Side-chain swaps in a nanobody against an ArnR1-like winged helix protein

The target was the ArnR1-like winged helix-turn-helix domain-containing protein from Methanobrevibacter.

Target sequence: MTEEKIWSLIGFLEVSPARKKTFKAIGDAEYILPSNICRKTDLTSSQVSNALKDLKNKKLVVCLNEEVSKGRLYKCTDLGLEVLTKLK

Starting nanobody, numbered sequentially rather than by an antibody scheme: QLQLVESGGGLVQPGGSLRLSCAASGFTSGITRDAWVRQPHGKGLEYIATIIEVIGYIWYSDSVKGRFTISRDNAKNTLYLQMNSLKPEDTAMYYCAKTEYNLRSAEYYTYKGQGTQVTVSS

Structure prediction before any mutation:
């Protein structure tokens, strides 16, 4: 992964407080539910849902059980963890 | 590559029990999700039970919760579904499915077996 791409992703996170807070709440957890993210960040479910979509589109996170409508489990990818180490 | 073979289906009376097996041959890496999926004749696919062994996650649909139990034998690379208190509406083709998540590429692939028929009828 190029350093240029990593810093682009840092910028992508920094321009959105909701996106950054959601990403940090996921961290290095084995998995996390959107409801747990809401509780940890004090964001609305709508804000978390939109942030998760954005993070997944950038391949920073994955959903481990896309087939369910409730109780979706999220986890950082290897790229996500690498970006996390550089995020203040 | 990865092959999945289901067995254990058959005819059973309402209230009866069956145990399905899904033998996997081949190797996968990364995080995997094992699942049982069923398809009643002429109907769509329904995910009914899921296990992600490495994180200890188990899920059941409302239609089977409390009656079916998903489990794995890692030494045999085999997935099981214990089905108790069977009902006519459980009649379906049952498939095992395995989804491999590549955390490096953020991609996934789902393998599905050929299925085993379960028929619940008096």
């Amino acid at each position: 992964m190029t350093e240029e791409k990593i810093w682009s992703l840092i910028g992508f996170l920094e321009v959105s407080p909701a996106r950054k807070k959601t990403f940090k709440a996921i961290g290095d957890a084995e998995y996390i539910l959107p409801s747990n993210i809401c509780r940890k960040t004090d964001l609305t479910s709508s804000q978390v849902s939109n942030a998760l979509k954005d993070l997944k589109n950038k391949k920073l996170v994955v959903c481990l059980n896309e087939e369910v409508s409730k109780g979706r489990l999220y986890k950082c990818t290897d790229l996500g963890l690498e970006v996390l180490t550089k995020l203040k | 590559q990865l092959q999945l073979v289901e067995s254990g289906g058959g005819l059973v009376q309402p209230g009866g029990s069956l145990r399905l097996s899904c033998a996997a041959s081949g190797f996968t890496s990364g995080i995997t999700r094992d699942a049982w999926v069923r398809q009643p004749h002429g109907k769509g696919l329904e995910y009914i039970a899921t296990i992600i062994e490495v994180i200890g996650y188990i899920w059941y649909s409302d239609s089977v919760k409390g009656r079916f139990t998903i489990s794995r034998d890692n030494a045999k690379n085999t997935l099981y579904l214990q089905m108790n208190s069977l009902k006519p509406e459980d009649t379906a083709m049952y498939y095992c499915a395995k989804t491999e998540y590549n955390l490096r590429s953020a991609e996934y692939y789902t393998y599905k077996g050929q299925g085993t028929q379960v028929t619940v009828s008096s």

All structures and binding outcomes described here were computed by a model, and none was measured.

1. The first mutant carried tyrosine in place of the binder's Ile52, which had rested against target Leu64. Compared with the incumbent, here the starting design, it was at a disadvantage in predicted binding and was dropped. No reliable pose emerged, but the ring may have been too bulky for a site that accommodated isoleucine.

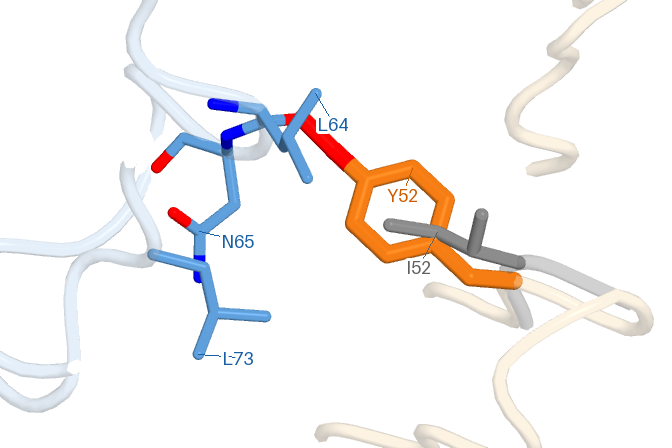
Tyrosine (orange) in place of Ile52 (gray), with target Leu64, Asn65 and Leu73 (blue). Throughout, dashed lines are the polar contacts of just the one model drawn; the description keeps to bonds found in a majority of the models.

2. Alanine in place of Ile55 was paired with histidine in place of Arg104. The isoleucine had lain against target Glu30 and Tyr31, while the arginine only grazed target Asp78. Together the swaps were expected to lower affinity, and neither was kept. The mutant could not be placed with confidence. Alanine may have been too short to cover the target's Tyr31, although the effects of the swaps could not be separated.

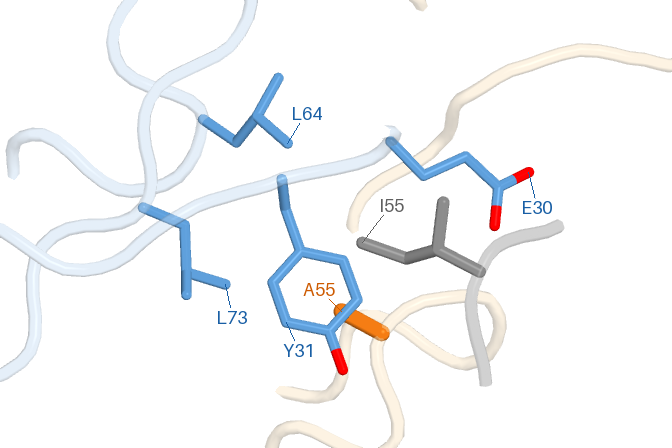
Alanine in place of Ile55, with target Glu30, Tyr31, Leu64 and Leu73.

3. This mutant had serine in place of Val54 and tyrosine in place of Ser105, peripheral residues that had brushed target Glu30 and Lys59, respectively. On introducing both, we saw tighter predicted binding, and the mutant became the incumbent. Ser54 still only skimmed the target's Glu30, and Tyr105 found no lasting partner, so the contacts did not explain the gain.

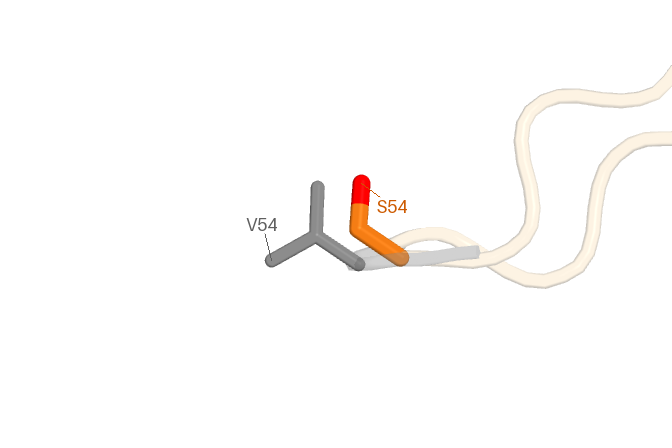
Serine in place of Val54, with no target residue near enough to draw.

4. Isoleucine was put in place of Tyr101, which had leaned on target Leu64 and hydrogen-bonded to its backbone. The computed effect on binding was favorable, and the swap was carried forward. Ile101 gave up the hydrogen bond but touched both Val62 and Leu64 of the target. Elsewhere, binder Arg33 settled against target Leu64, while binder Tyr108 met target Val62 and hydrogen-bonded to the backbone of target Cys63. A compact aliphatic side chain probably fitted this hydrophobic patch better and let its neighbors close in.

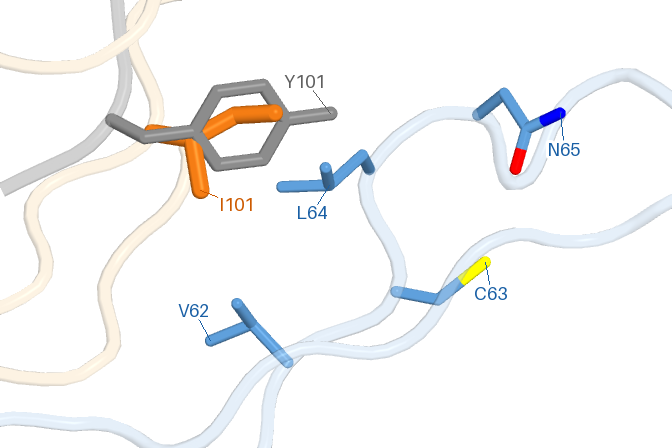
Isoleucine in place of Tyr101, with target Val62, Cys63, Leu64 and Asn65.

5. Glutamate in place of Arg33 came with glycine in place of Ala106. The arginine had stretched along target Leu64, Asn65 and Glu67, with a hydrogen bond to the Leu64 backbone and a salt bridge to Glu67; the alanine had touched target Lys59. Judged against the incumbent, the predicted effect was a large reduction in binding, and both swaps were discarded. There was no dependable pose. Repulsion between Glu33 and the target's Glu67 was a plausible cause, though glycine may also have loosened its loop.

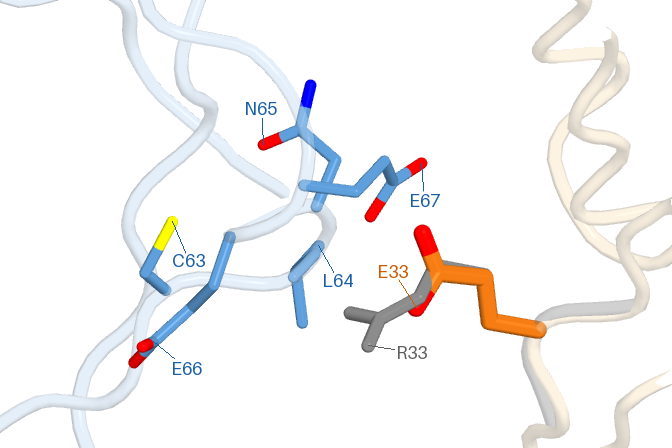
Glutamate in place of Arg33, laid onto the earlier design's pose, with target Cys63 through Glu67.

6. Lysine stood in place of Tyr108, which had contacted target Val62 and hydrogen-bonded to target Glu66 and the Cys63 backbone. When this swap was introduced, modelled binding held roughly steady, and the incumbent was retained. Lys108 preserved the backbone bond and formed a salt bridge with Glu66, but lost the Val62 contact. The aromatic ring thus appeared dispensable, and the added charge brought no evident net benefit.

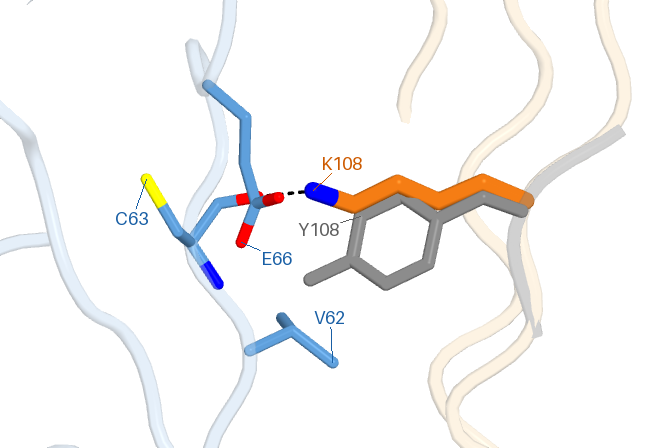
Lysine in place of Tyr108, with target Val62, Cys63 and Glu66.

7. The next mutant combined tyrosine in place of Arg33, the salt-bridge partner of target Glu67, with lysine in place of Ile55, which had covered target Glu30 and Tyr31. In predicted binding the advantage went to the incumbent by a wide margin. Tyr33 lay along the same target residues as arginine and hydrogen-bonded to Glu67, but lacked the salt bridge and the bond to the Leu64 backbone. Lys55 made no persistent contact. Binder Ile52 and Tyr57 newly reached target Leu73 and Leu33, respectively, yet binder Thr50 lost its hold on Glu67, and Tyr57 its hydrogen bond to target Asn65. The missing charge pair, the lost packing at position 55, or both could have been responsible.

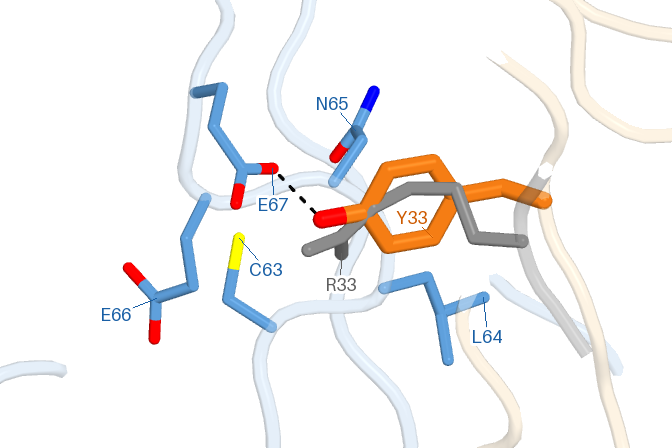
Tyrosine in place of Arg33, with target Cys63 through Glu67.

8. Aspartate was tested in place of Leu103, whose side chain had rested on target Lys75 while its backbone hydrogen-bonded to that of target Asp78. The swap was expected to lower affinity sharply and was not kept. Asp103 retained the backbone bond and formed a salt bridge with Lys75, and binder Arg104 came to rest on Asp78. Leucine's nonpolar contact with the lysine was probably worth more than an ion pair, which carries the cost of stripping water from both charges.

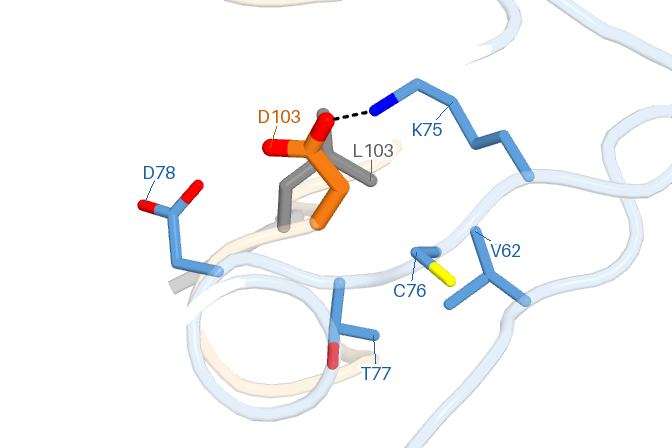
Aspartate in place of Leu103, with target Val62 and Lys75 through Asp78.

9. Glutamine in place of Leu103 was joined by histidine in place of Arg104. The leucine had pressed on target Lys75, and the arginine had scarcely reached target Asp78. The computed effect on binding was strongly unfavorable, leaving the incumbent unchanged. Gln103 lay against Lys75, hydrogen-bonded to it and kept the backbone bond, while His104 hydrogen-bonded to Asp78. Added polar contacts again seemed a poor exchange for leucine, although the histidine may have shared in the loss.

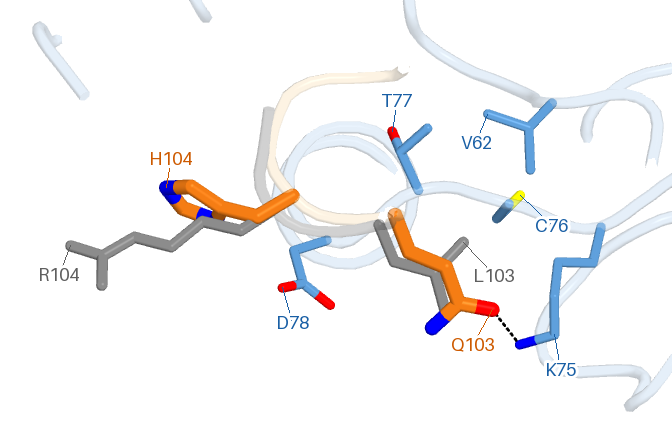
Glutamine in place of Leu103 and histidine in place of Arg104, with target Val62 and Lys75 through Asp78.

10. Aspartate was put in place of Ala106, which had sat against target Lys59. Relative to the incumbent, the predicted effect was a steep reduction in binding, and alanine was retained. Asp106 touched target Lys59 and Val62, binder Tyr108 gained packing against target Glu66, and binder Thr50 lost its packing against target Glu67. The site probably had little tolerance for a larger, charged group.

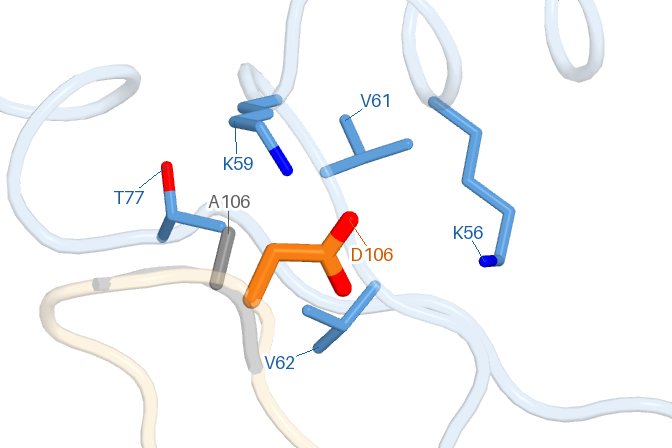
Aspartate in place of Ala106, with target Lys56, Lys59, Val61, Val62 and Thr77.

11. This mutant carried valine in place of Tyr108, which had engaged target Val62, Cys63 and Glu66. With valine introduced, predicted binding stayed about level, and the incumbent remained. Val108 made no stable contact with the target, and binder Thr50 no longer lay against target Glu67. Taken with the lysine mutant, this suggested that the contacts at position 108 contributed little overall.

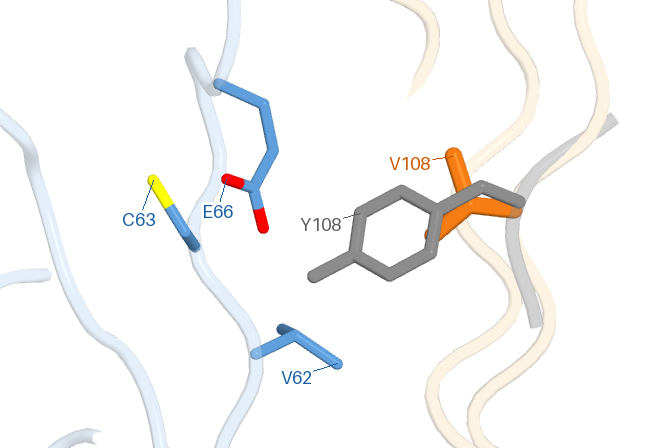
Valine in place of Tyr108, with target Val62, Cys63 and Glu66.

12. Phenylalanine in place of Tyr105 removed a hydroxyl from a residue that had only brushed target Lys59. Mutant and incumbent were essentially tied in predicted binding, and the swap was not adopted. Phe105 made the same marginal contact, so the hydroxyl appeared unimportant.

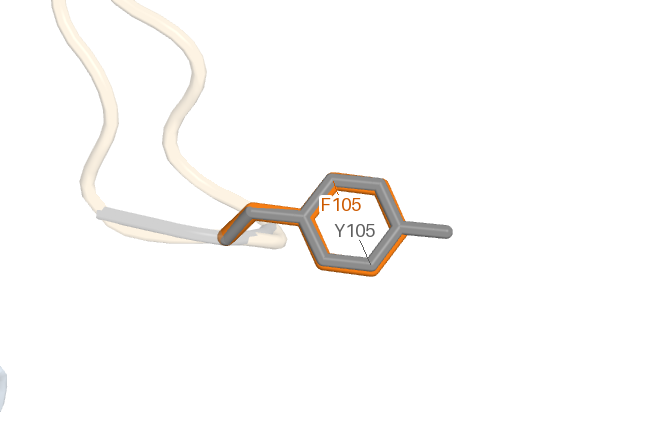
Phenylalanine in place of Tyr105, with no target residue near enough to draw.

13. Serine in place of Tyr105 restored the starting residue where the ring had grazed target Lys59. This swap was expected to raise affinity, and the mutant became the incumbent. Ser105 hardly touched Lys59 either, though binder Tyr108 gained packing against target Cys63 and Glu66. The local contacts offered no explanation; perhaps a small residue let the loop settle more easily. The result also pointed to Ser54 as the source of the third mutant's gain, although position 101 had changed in the meantime.

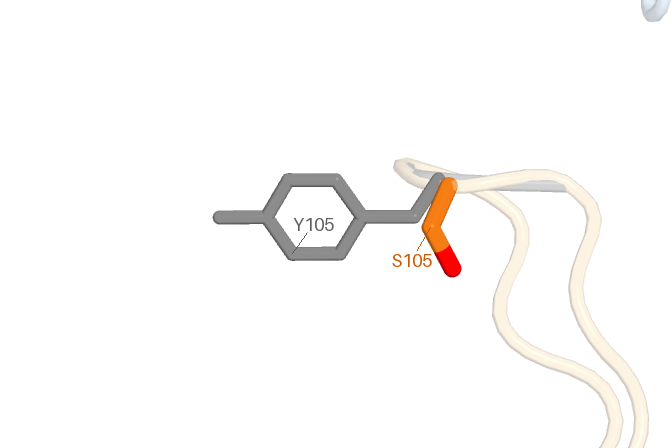
Serine in place of Tyr105, with no target residue close enough to show.

14. Glutamine in place of Ile31 was combined with serine in place of Leu103. Both old residues had leaned on target Lys75; Ile31 had also touched target Leu64, and Leu103 had bonded backbone to backbone with target Asp78. On introducing the pair, we saw far looser predicted binding, and the incumbent stood. No trustworthy pose was obtained. Loss of nonpolar cover around Lys75 was a likely cause, but it could not be assigned to either swap alone.

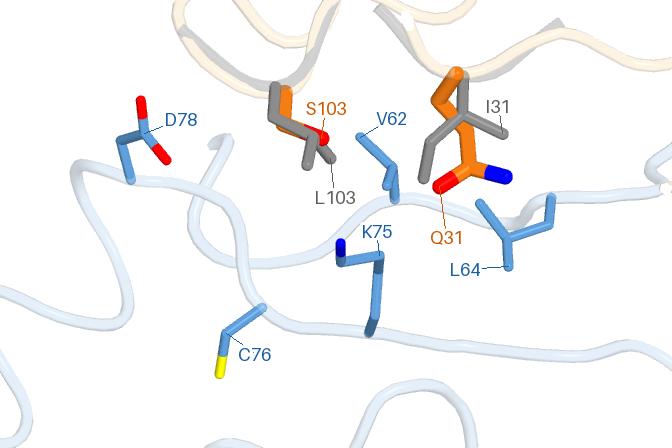
Serine in place of Leu103 and glutamine in place of Ile31, with target Val62, Leu64, Lys75, Cys76 and Asp78.

15. Aspartate in place of Ala106, the neighbor of target Lys59, was tried again, now with serine at position 105. Its computed effect on binding was heavily unfavorable, and it was set aside. This time Asp106 both touched Lys59 and formed a salt bridge with it, while binder Ile101 lost its packing against target Val62, as did binder Tyr108 against target Cys63. Since aspartate fared badly with or without the salt bridge, its bulk or the cost of desolvating it probably dominated.

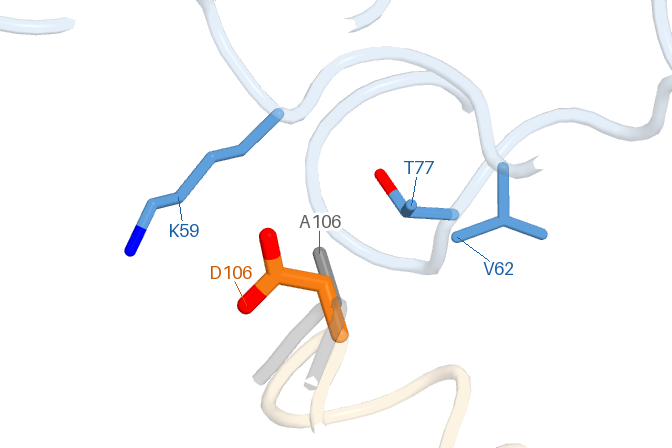
Aspartate in place of Ala106, with target Lys59, Val62 and Thr77.

16. Isoleucine in place of Arg33 accompanied tyrosine in place of Leu103. The arginine had held target Leu64, Asn65 and Glu67, and the leucine target Lys75 and the Asp78 backbone. Judged against the incumbent, the predicted effect was a severe reduction in binding, and neither swap was kept. The pose was too uncertain to read. Isoleucine could not have supplied the salt bridge, and tyrosine may have crowded the leucine's site, but their shares were unknown.

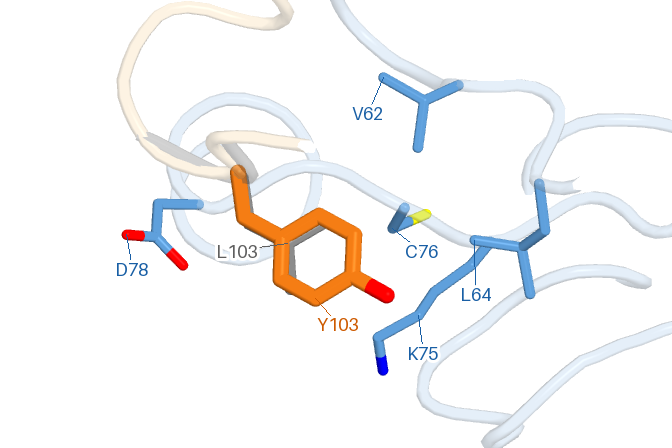
Tyrosine in place of Leu103, with target Val62, Leu64, Lys75, Cys76 and Asp78.

The best design overall was the thirteenth mutant, which differed from the start by serine in place of Val54 and isoleucine in place of Tyr101. It was predicted to bind far better than the starting nanobody, and its interface was modelled with moderate confidence.

Final sequence: QLQLVESGGGLVQPGGSLRLSCAASGFTSGITRDAWVRQPHGKGLEYIATIIESIGYIWYSDSVKGRFTISRDNAKNTLYLQMNSLKPEDTAMYYCAKTEINLRSAEYYTYKGQGTQVTVSS

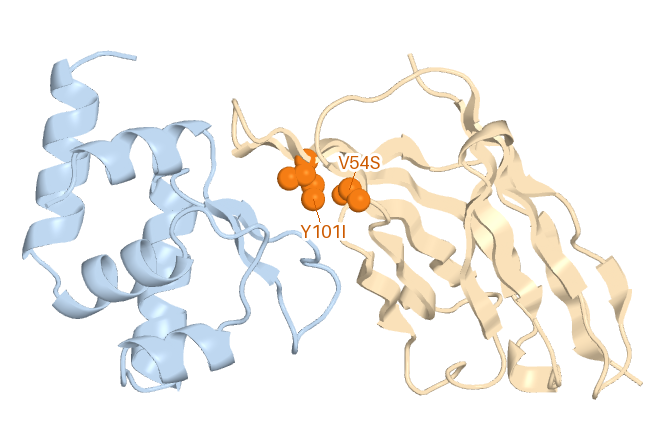
The final complex, with the target in pale blue, the binder in pale orange and the changed side chains, Ser54 and Ile101, as orange spheres.

The predictions favored aliphatic binder side chains over the target's Val62, Leu64 and Lys75. Single swaps supported isoleucine over tyrosine at positions 52 and 101, leucine over aspartate at 103, and alanine over aspartate at 106, beside target Lys59. Paired swaps suggested, less firmly, arginine at 33 to meet target Glu67, isoleucine at 31 against target Leu64 and Lys75, and isoleucine at 55 against target Glu30 and Tyr31. Binder Tyr47, Thr50, Tyr57 and Trp59 completed the interface but were never varied. At the rim, serine was preferred at 105 and probably at 54, while position 108 accepted tyrosine, lysine or valine. The models argued against putting aromatic bulk or polar groups in place of the aliphatic contacts, and especially against aspartate at 103 or 106, even where it could pair with a target lysine.